A nanobody against 8-oxo-dGTP diphosphatase

The binder covers a patch of β-strands on a bacterial 8-oxo-dGTP diphosphatase, together with nearby loops and the helix leading into the C-terminal tail. Every structure and binding outcome here comes from computation, not experiment. Residues are numbered sequentially along each chain, not by an antibody scheme.

Target sequence: MTEENYAPGQVDVVGAVILANGRVLAARRGASMSLAGYWEFPGGKIELDEDPQAALRREVLEELGCEIEVGPRIETTRHEYSFGTVMFTSFWATIDDGEPIASEHSELRWCTPNELSDLRWAPADLPTVERVRTLLETNST

Starting nanobody: QVQLVESGGGLVQVGGSLRLSCVVSGSVSNLPQVGWYRQAPGKRREMVADIIAEDWTRYAGSVKGRFTISRDNAKKTSYLQMNNVKPEDTGVYYCRLYYLGEYWGQGTQVTVSS

Predicted starting complex, target first:
Amino acid sequence: MTEENYAPGQVDVVGAVILANGRVLAARRGASMSLAGYWEFPGGKIELDEDPQAALRREVLEELGCEIEVGPRIETTRHEYSFGTVMFTSFWATIDDGEPIASEHSELRWCTPNELSDLRWAPADLPTVERVRTLLETNST
Amino acid sequence: QVQLVESGGGLVQVGGSLRLSCVVSGSVSNLPQVGWYRQAPGKRREMVADIIAEDWTRYAGSVKGRFTISRDNAKKTSYLQMNNVKPEDTGVYYCRLYYLGEYWGQGTQVTVSS
């Protein structure tokens, strides 16, 4: 009994928390994108009949030019924007091949867990940011 | 500062078992990201197993089902249990930790003999 899980105008989006040497990759949305200048985890919409992990590998290859291994799900966040509802599912990832190079984003940044709070994140990404900080933080007692 | 010391290497017969230990010293309260890598003669250092995040442990395909990585945060120690070893498992095994920086041990030799 899960028919209420879908709202009209909902979009399913995946994002990759790409981890290398204790840092995660953040991408700044470009000037032509909604939420321009906000930071996000790279990713995009899931296409028809596409599983979330395949969608994530496809989007990262398109946006960053690298191949990733997709790991476990981190968080699924429902967020209502003025333009519609986003269901954002984040996954851990590591790079199998290539070096990330921005093609549509205005900037890429490798961040330590502490540096994540220095960025202005897209709202749908914030719950993932906080969970990632907690999971990777090394200074808590 | 932070130092990693591997131990438990040595000679092991094909099909046998060996347990490697990596003891971390210094100002470290836990082992949030710890892994084991190996380097065979003439080859690049490769990942064997690592704990990337609290809920994600990875293994190289060649060791999956045979090796197990674990950690004991109270003892600041990571273990690599190597079961059913094969000749291709021969090499120098290195412990790696990310904790406010990247740290490596000096390695311990594992030699698999028939």

At the outset, the binder's CDR2 lies across the strands, with Trp56 against target residues Glu69 to Pro72 and Trp92 to Thr94. CDR1 meets target Thr138, and CDR3 reaches Asn21, Gly22 and Thr138. All substitutions are in the binder, and the starting design is the first running best.

Step 1. Glu102→Tyr is predicted to impair binding. This CDR3 glutamate has no stable target contact, and the variant cannot be placed reliably, so contacts do not explain the loss.

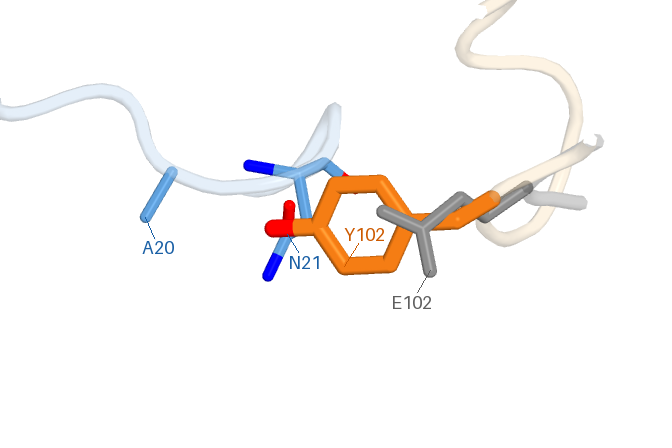
Glu102→Tyr overlaid on the earlier pose near target Ala20 and Asn21, with the old side chain gray, the new orange and target residues blue. Throughout, dashed lines are the polar contacts of just the one model drawn; the text counts only contacts that most of the models share.

Step 2. The binder bearing Ile52→Trp and Tyr98→His is predicted to engage the target less tightly than the running best does. Ile52 in CDR2 rests on target Leu19, and Tyr98 in CDR3 on Asn21 and Gly22. Tryptophan may be too bulky here, but the variant's pose is uncertain and either change could be responsible.

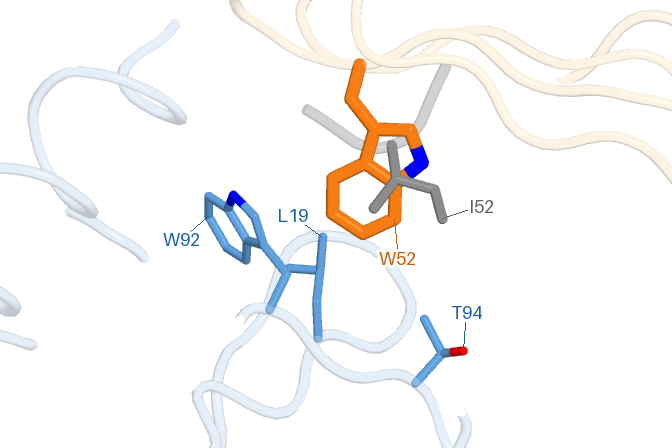
Ile52→Trp overlaid on the earlier pose, with target Leu19, Trp92 and Thr94.

Step 3. Arg58→Lys is expected to strengthen the complex greatly. Lysine keeps this CDR2 position's salt bridge to target Glu69 and hydrogen bond to Thr94. Elsewhere, binder Gln33 gains contact with Leu136, and binder Glu54 a hydrogen bond to Trp92. The smaller cation may let the neighboring loops settle better. Lys58 is carried forward.

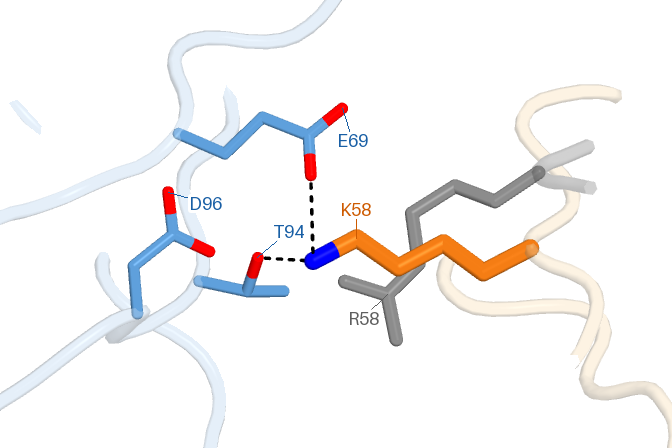
Arg58→Lys with target Glu69, Thr94 and Asp96.

Step 4. Computed for Ala53→Leu: much weaker binding. Alanine in CDR2 touches target Trp92, and leucine reaches Leu19 too, but the pose shifts. Binder Lys58 gains a salt bridge to Asp96, while Pro32 and Gln33 leave Leu136 and Glu54 loses its hydrogen bond. The larger side chain seems to lever CDR1 off the helix.

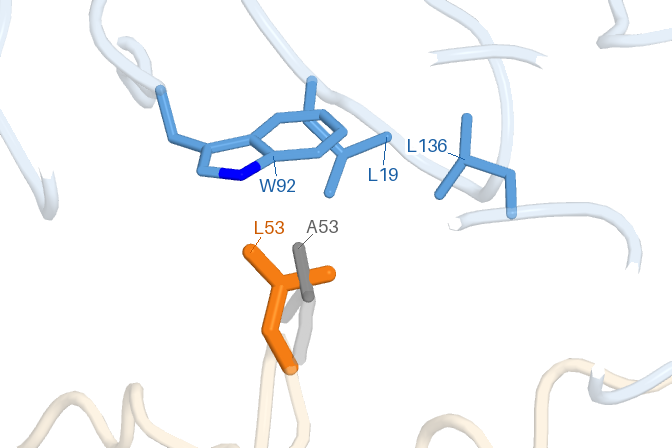
Ala53→Leu with target Leu19, Trp92 and Leu136.

Step 5. Ala53→Leu with Trp56→Asp makes, as modelled, a far looser binder than the running best. No dependable pose emerges. Trading the broad indole for a small carboxylate near target Glu69 plausibly hurts, but Leu53 is already damaging alone, so the share due to Asp56 is unknown.

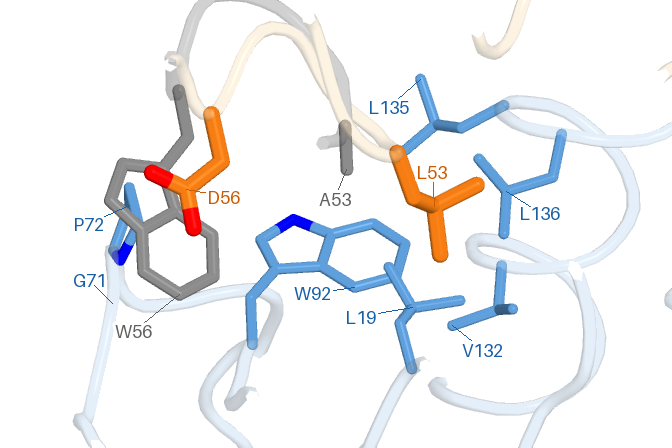
Trp56→Asp and Ala53→Leu overlaid on the earlier pose, with target Leu19, Pro72, Trp92 and Leu136.

Step 6. Introduced into the running best, Ala53→Ser and Tyr98→Phe produce a large predicted loss in binding. One adds a hydroxyl beside target Trp92, and the other removes one from the ring lying on Asn21 and Gly22. With the binder's placement unresolved, the cause stays open.

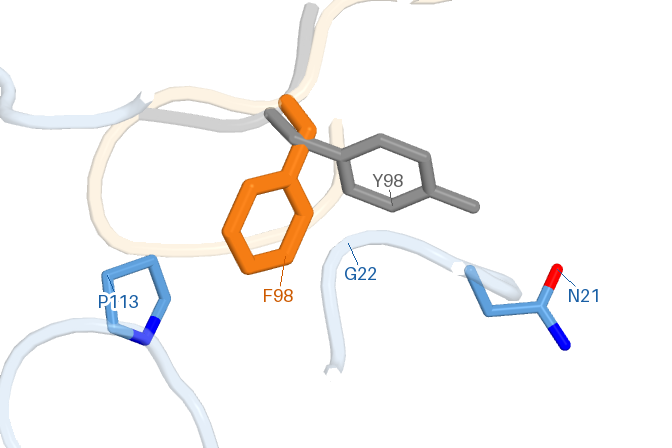
Tyr98→Phe with target Asn21, Gly22 and Pro113.

Step 7. Ala53→Pro with Glu54→Met is predicted to improve binding. Proline keeps target Trp92 and adds Leu135 and Leu136, although binder Gln33 loses Leu136. Methionine gives up glutamate's contacts with Trp92, keeps Leu135 and adds Pro72. A compact, rigid ring and an uncharged neighbor plausibly suit this nonpolar patch, though their contributions cannot be separated. Both join the running best.

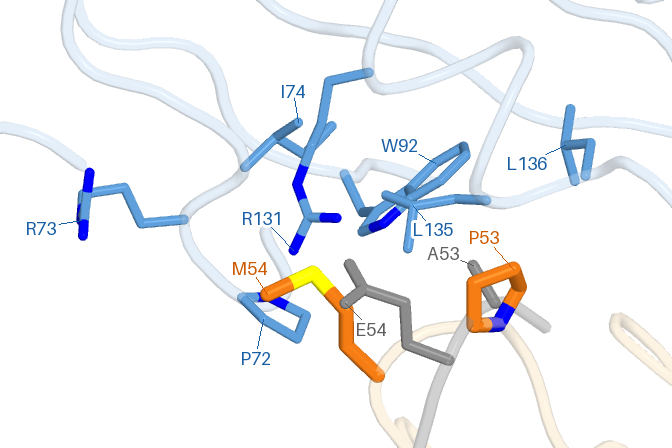
Glu54→Met and Ala53→Pro with target Pro72, Trp92, Leu135 and Leu136.

Step 8. The binder bearing Ser27→Gln and Pro32→Tyr is modelled to engage the target far less tightly than the running best does. In CDR1, Ser27 grazes target Asn139, whereas glutamine finds no lasting partner. Pro32 sits against Leu136 and Thr138, while tyrosine only skims the helix end and tail. The ring may be too large, though it is not tested alone.

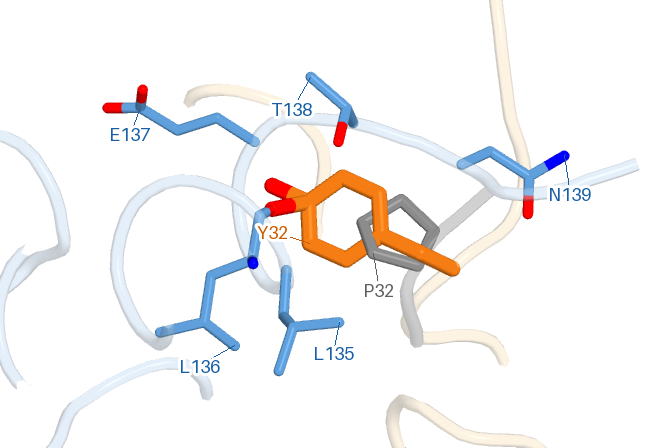
Pro32→Tyr with target Leu135 through Asn139.

Step 9. Tyr99→Val is expected to strengthen the complex. Both side chains contact target Thr138 from CDR3. Binder Ser27 gains a backbone hydrogen bond to Asn139, while Ser29 loses its bond to that residue. The smaller valine may leave the tail more room to settle along CDR1. Val99 is kept.

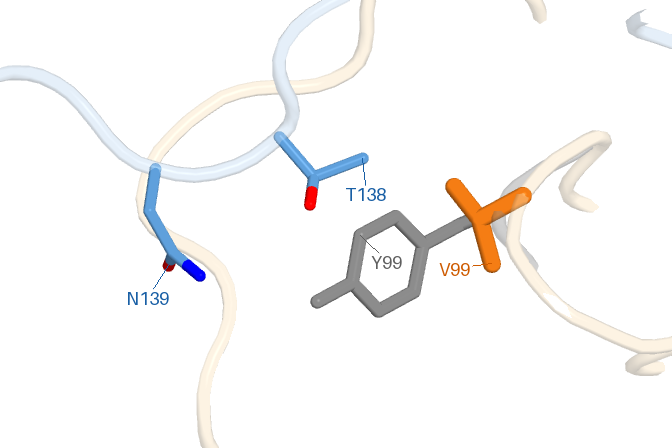
Tyr99→Val with target Thr138 and Asn139.

Step 10. Computed for Gln33→Glu with Pro53→Val: much weaker binding. Gln33 in CDR1 lies on target Leu19, but glutamate merely brushes Asn21 and Gly22. Valine holds Trp92 and loses Leu135 and Leu136. Binder Tyr98 gains a hydrogen bond to Asn21, yet Ser27, Val28 and Ser29 lose contacts with the tail, which may matter more.

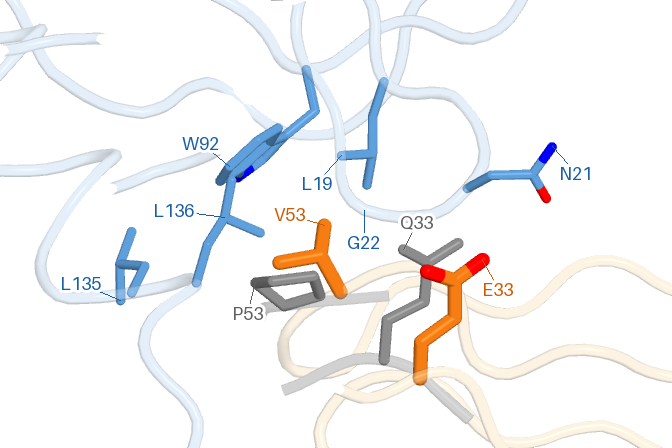
Pro53→Val and Gln33→Glu with target Leu19, Asn21, Trp92 and Leu136.

Step 11. Pro32→Ile with Pro53→Val is expected to make a looser binder than the running best. Isoleucine keeps target Leu136 but trades Thr138 for Leu19, and valine again contacts only Trp92. The same CDR1 contacts with the tail disappear, hinting that the shared change at position 53 disturbs them.

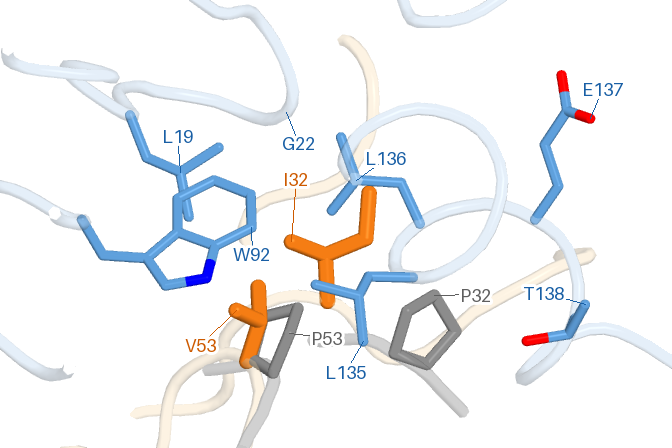
Pro32→Ile and Pro53→Val with target Leu19, Trp92, Leu136 and Thr138.

Step 12. Introduced into the running best, Ile52→Ala produces essentially no net change in predicted binding. Alanine hardly reaches target Leu19, and binder Trp56 loses Val70, so these contacts appear dispensable. Ile52 stays.

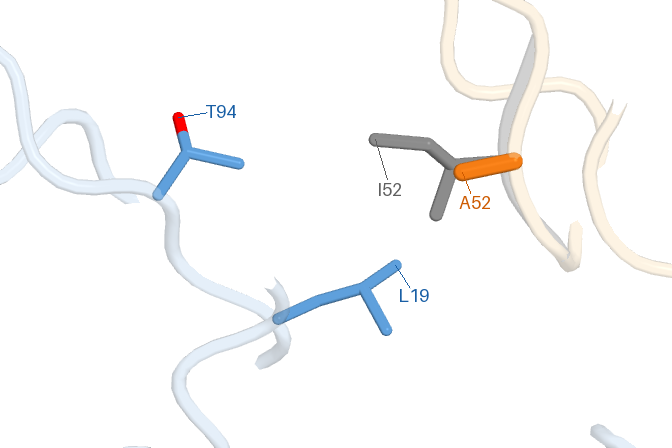
Ile52→Ala with target Leu19 and Thr94.

Step 13. Pro53→Val with Lys58→Arg is predicted to impair binding severely. Valine keeps target Trp92 and Leu135 but loses Leu136. Arginine still bonds to Thr94, but the Glu69 salt bridge is gone, as are hydrogen bonds from binder Ser27 and Ser29 to the tail. The result agrees with the earlier preference for lysine, although valine may contribute.

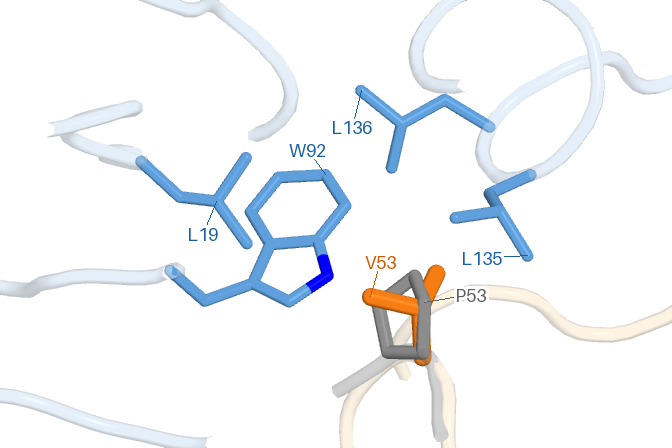
Pro53→Val with target Leu19, Trp92, Leu135 and Leu136.

Step 14. The binder bearing Ile52→Leu and Tyr98→Thr is predicted to engage the target more tightly than the running best does. Leucine touches target Leu19 and Thr94 only lightly, threonine retains tyrosine's contact with Asn21, and binder Pro53 loses Leu135 and Leu136. These contacts do not account for the gain, and neither change is tested alone. Both are carried forward.

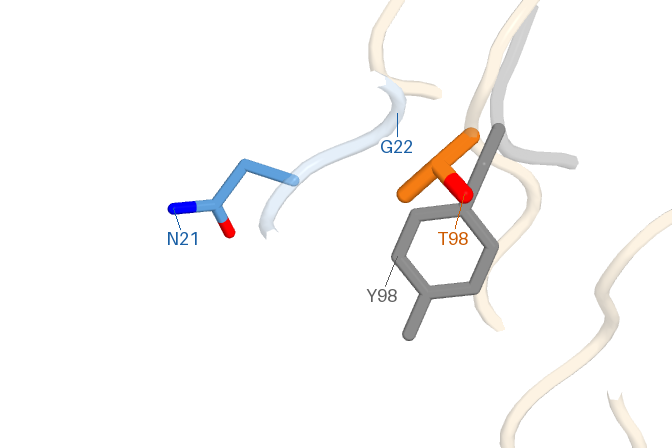
Tyr98→Thr with target Asn21 and Gly22.

Step 15. Asn30→Leu with Pro53→Leu is expected to weaken the complex greatly. Asn30 in CDR1 lies against target Thr138 and pairs with its backbone, whereas leucine just grazes Glu137. Leu53 adds Leu135 and Leu136 to Trp92, but binder Pro32 and Val99 lose Leu136, and Ser29 its backbone bond to Thr138. As in step 4, bulk at position 53 may displace other loops.

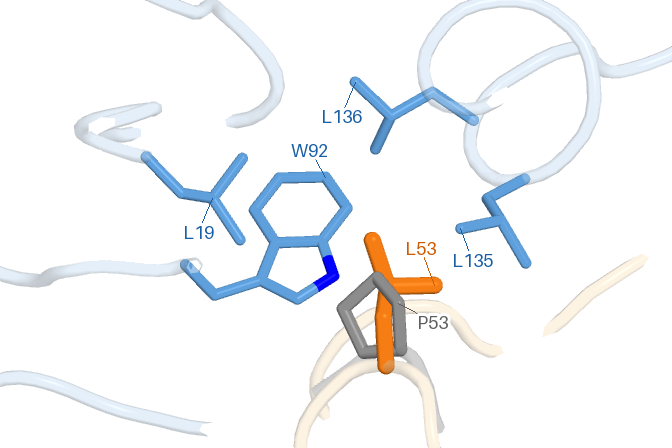
Pro53→Leu with target Leu19, Trp92, Leu135 and Leu136.

Step 16. Computed for Ser29→Asn: roughly unaltered binding. Serine in CDR1 hydrogen-bonds to the backbones of target Thr138 and Ser140, and asparagine bonds to that of Asn139 instead. One set of polar contacts seems to replace the other, and Ser29 stays.

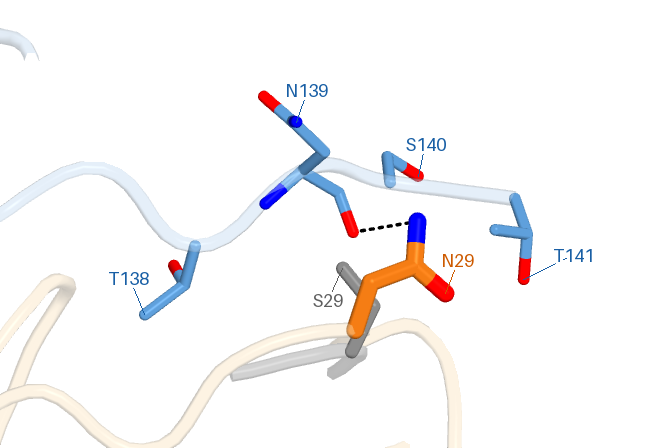
Ser29→Asn with target Thr138 through Thr141.

The best design overall comes from step 14 and carries Ile52→Leu, Ala53→Pro, Glu54→Met, Arg58→Lys, Tyr98→Thr and Tyr99→Val. It has a confidently modelled interface and is predicted to bind far better than the starting nanobody.

Final nanobody: QVQLVESGGGLVQVGGSLRLSCVVSGSVSNLPQVGWYRQAPGKRREMVADILPMDWTKYAGSVKGRFTISRDNAKKTSYLQMNNVKPEDTGVYYCRLTVLGEYWGQGTQVTVSS

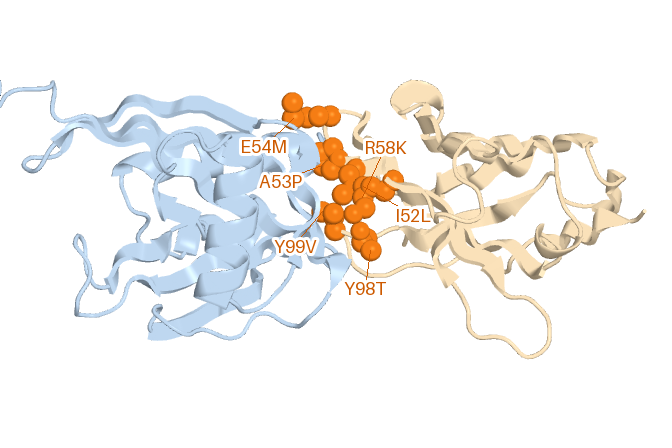
The final complex, with the target pale blue, the binder pale orange and the side chains that differ from the start as orange spheres.

On the target's strands, the predictions favor a broad aromatic at binder position 56, present in every well-defined pose, and lysine over arginine at 58, facing Glu69 and Thr94. They favor compact proline at 53 against Trp92, paired with nonpolar methionine at 54 against Pro72 and Leu135. Position 52 tolerates alanine and accepts leucine.

Around the target's helix and tail, they favor Pro32 against Leu136 and Thr138, and small polar residues at binder positions 27, 29 and 30 that hydrogen-bond with the stretch from Thr138 to Ser140. In CDR3, Arg96 and Thr98 meet target Asn21, and valine is preferred to tyrosine at 99.

The predictions argue against leucine at 53 and tyrosine at 102. Valine or serine at 53, larger residues at 32 and tryptophan at 52 are also suspect, though each appears only alongside another substitution. Extra local packing is of doubtful value when it costs the binder its hold on the helix and tail.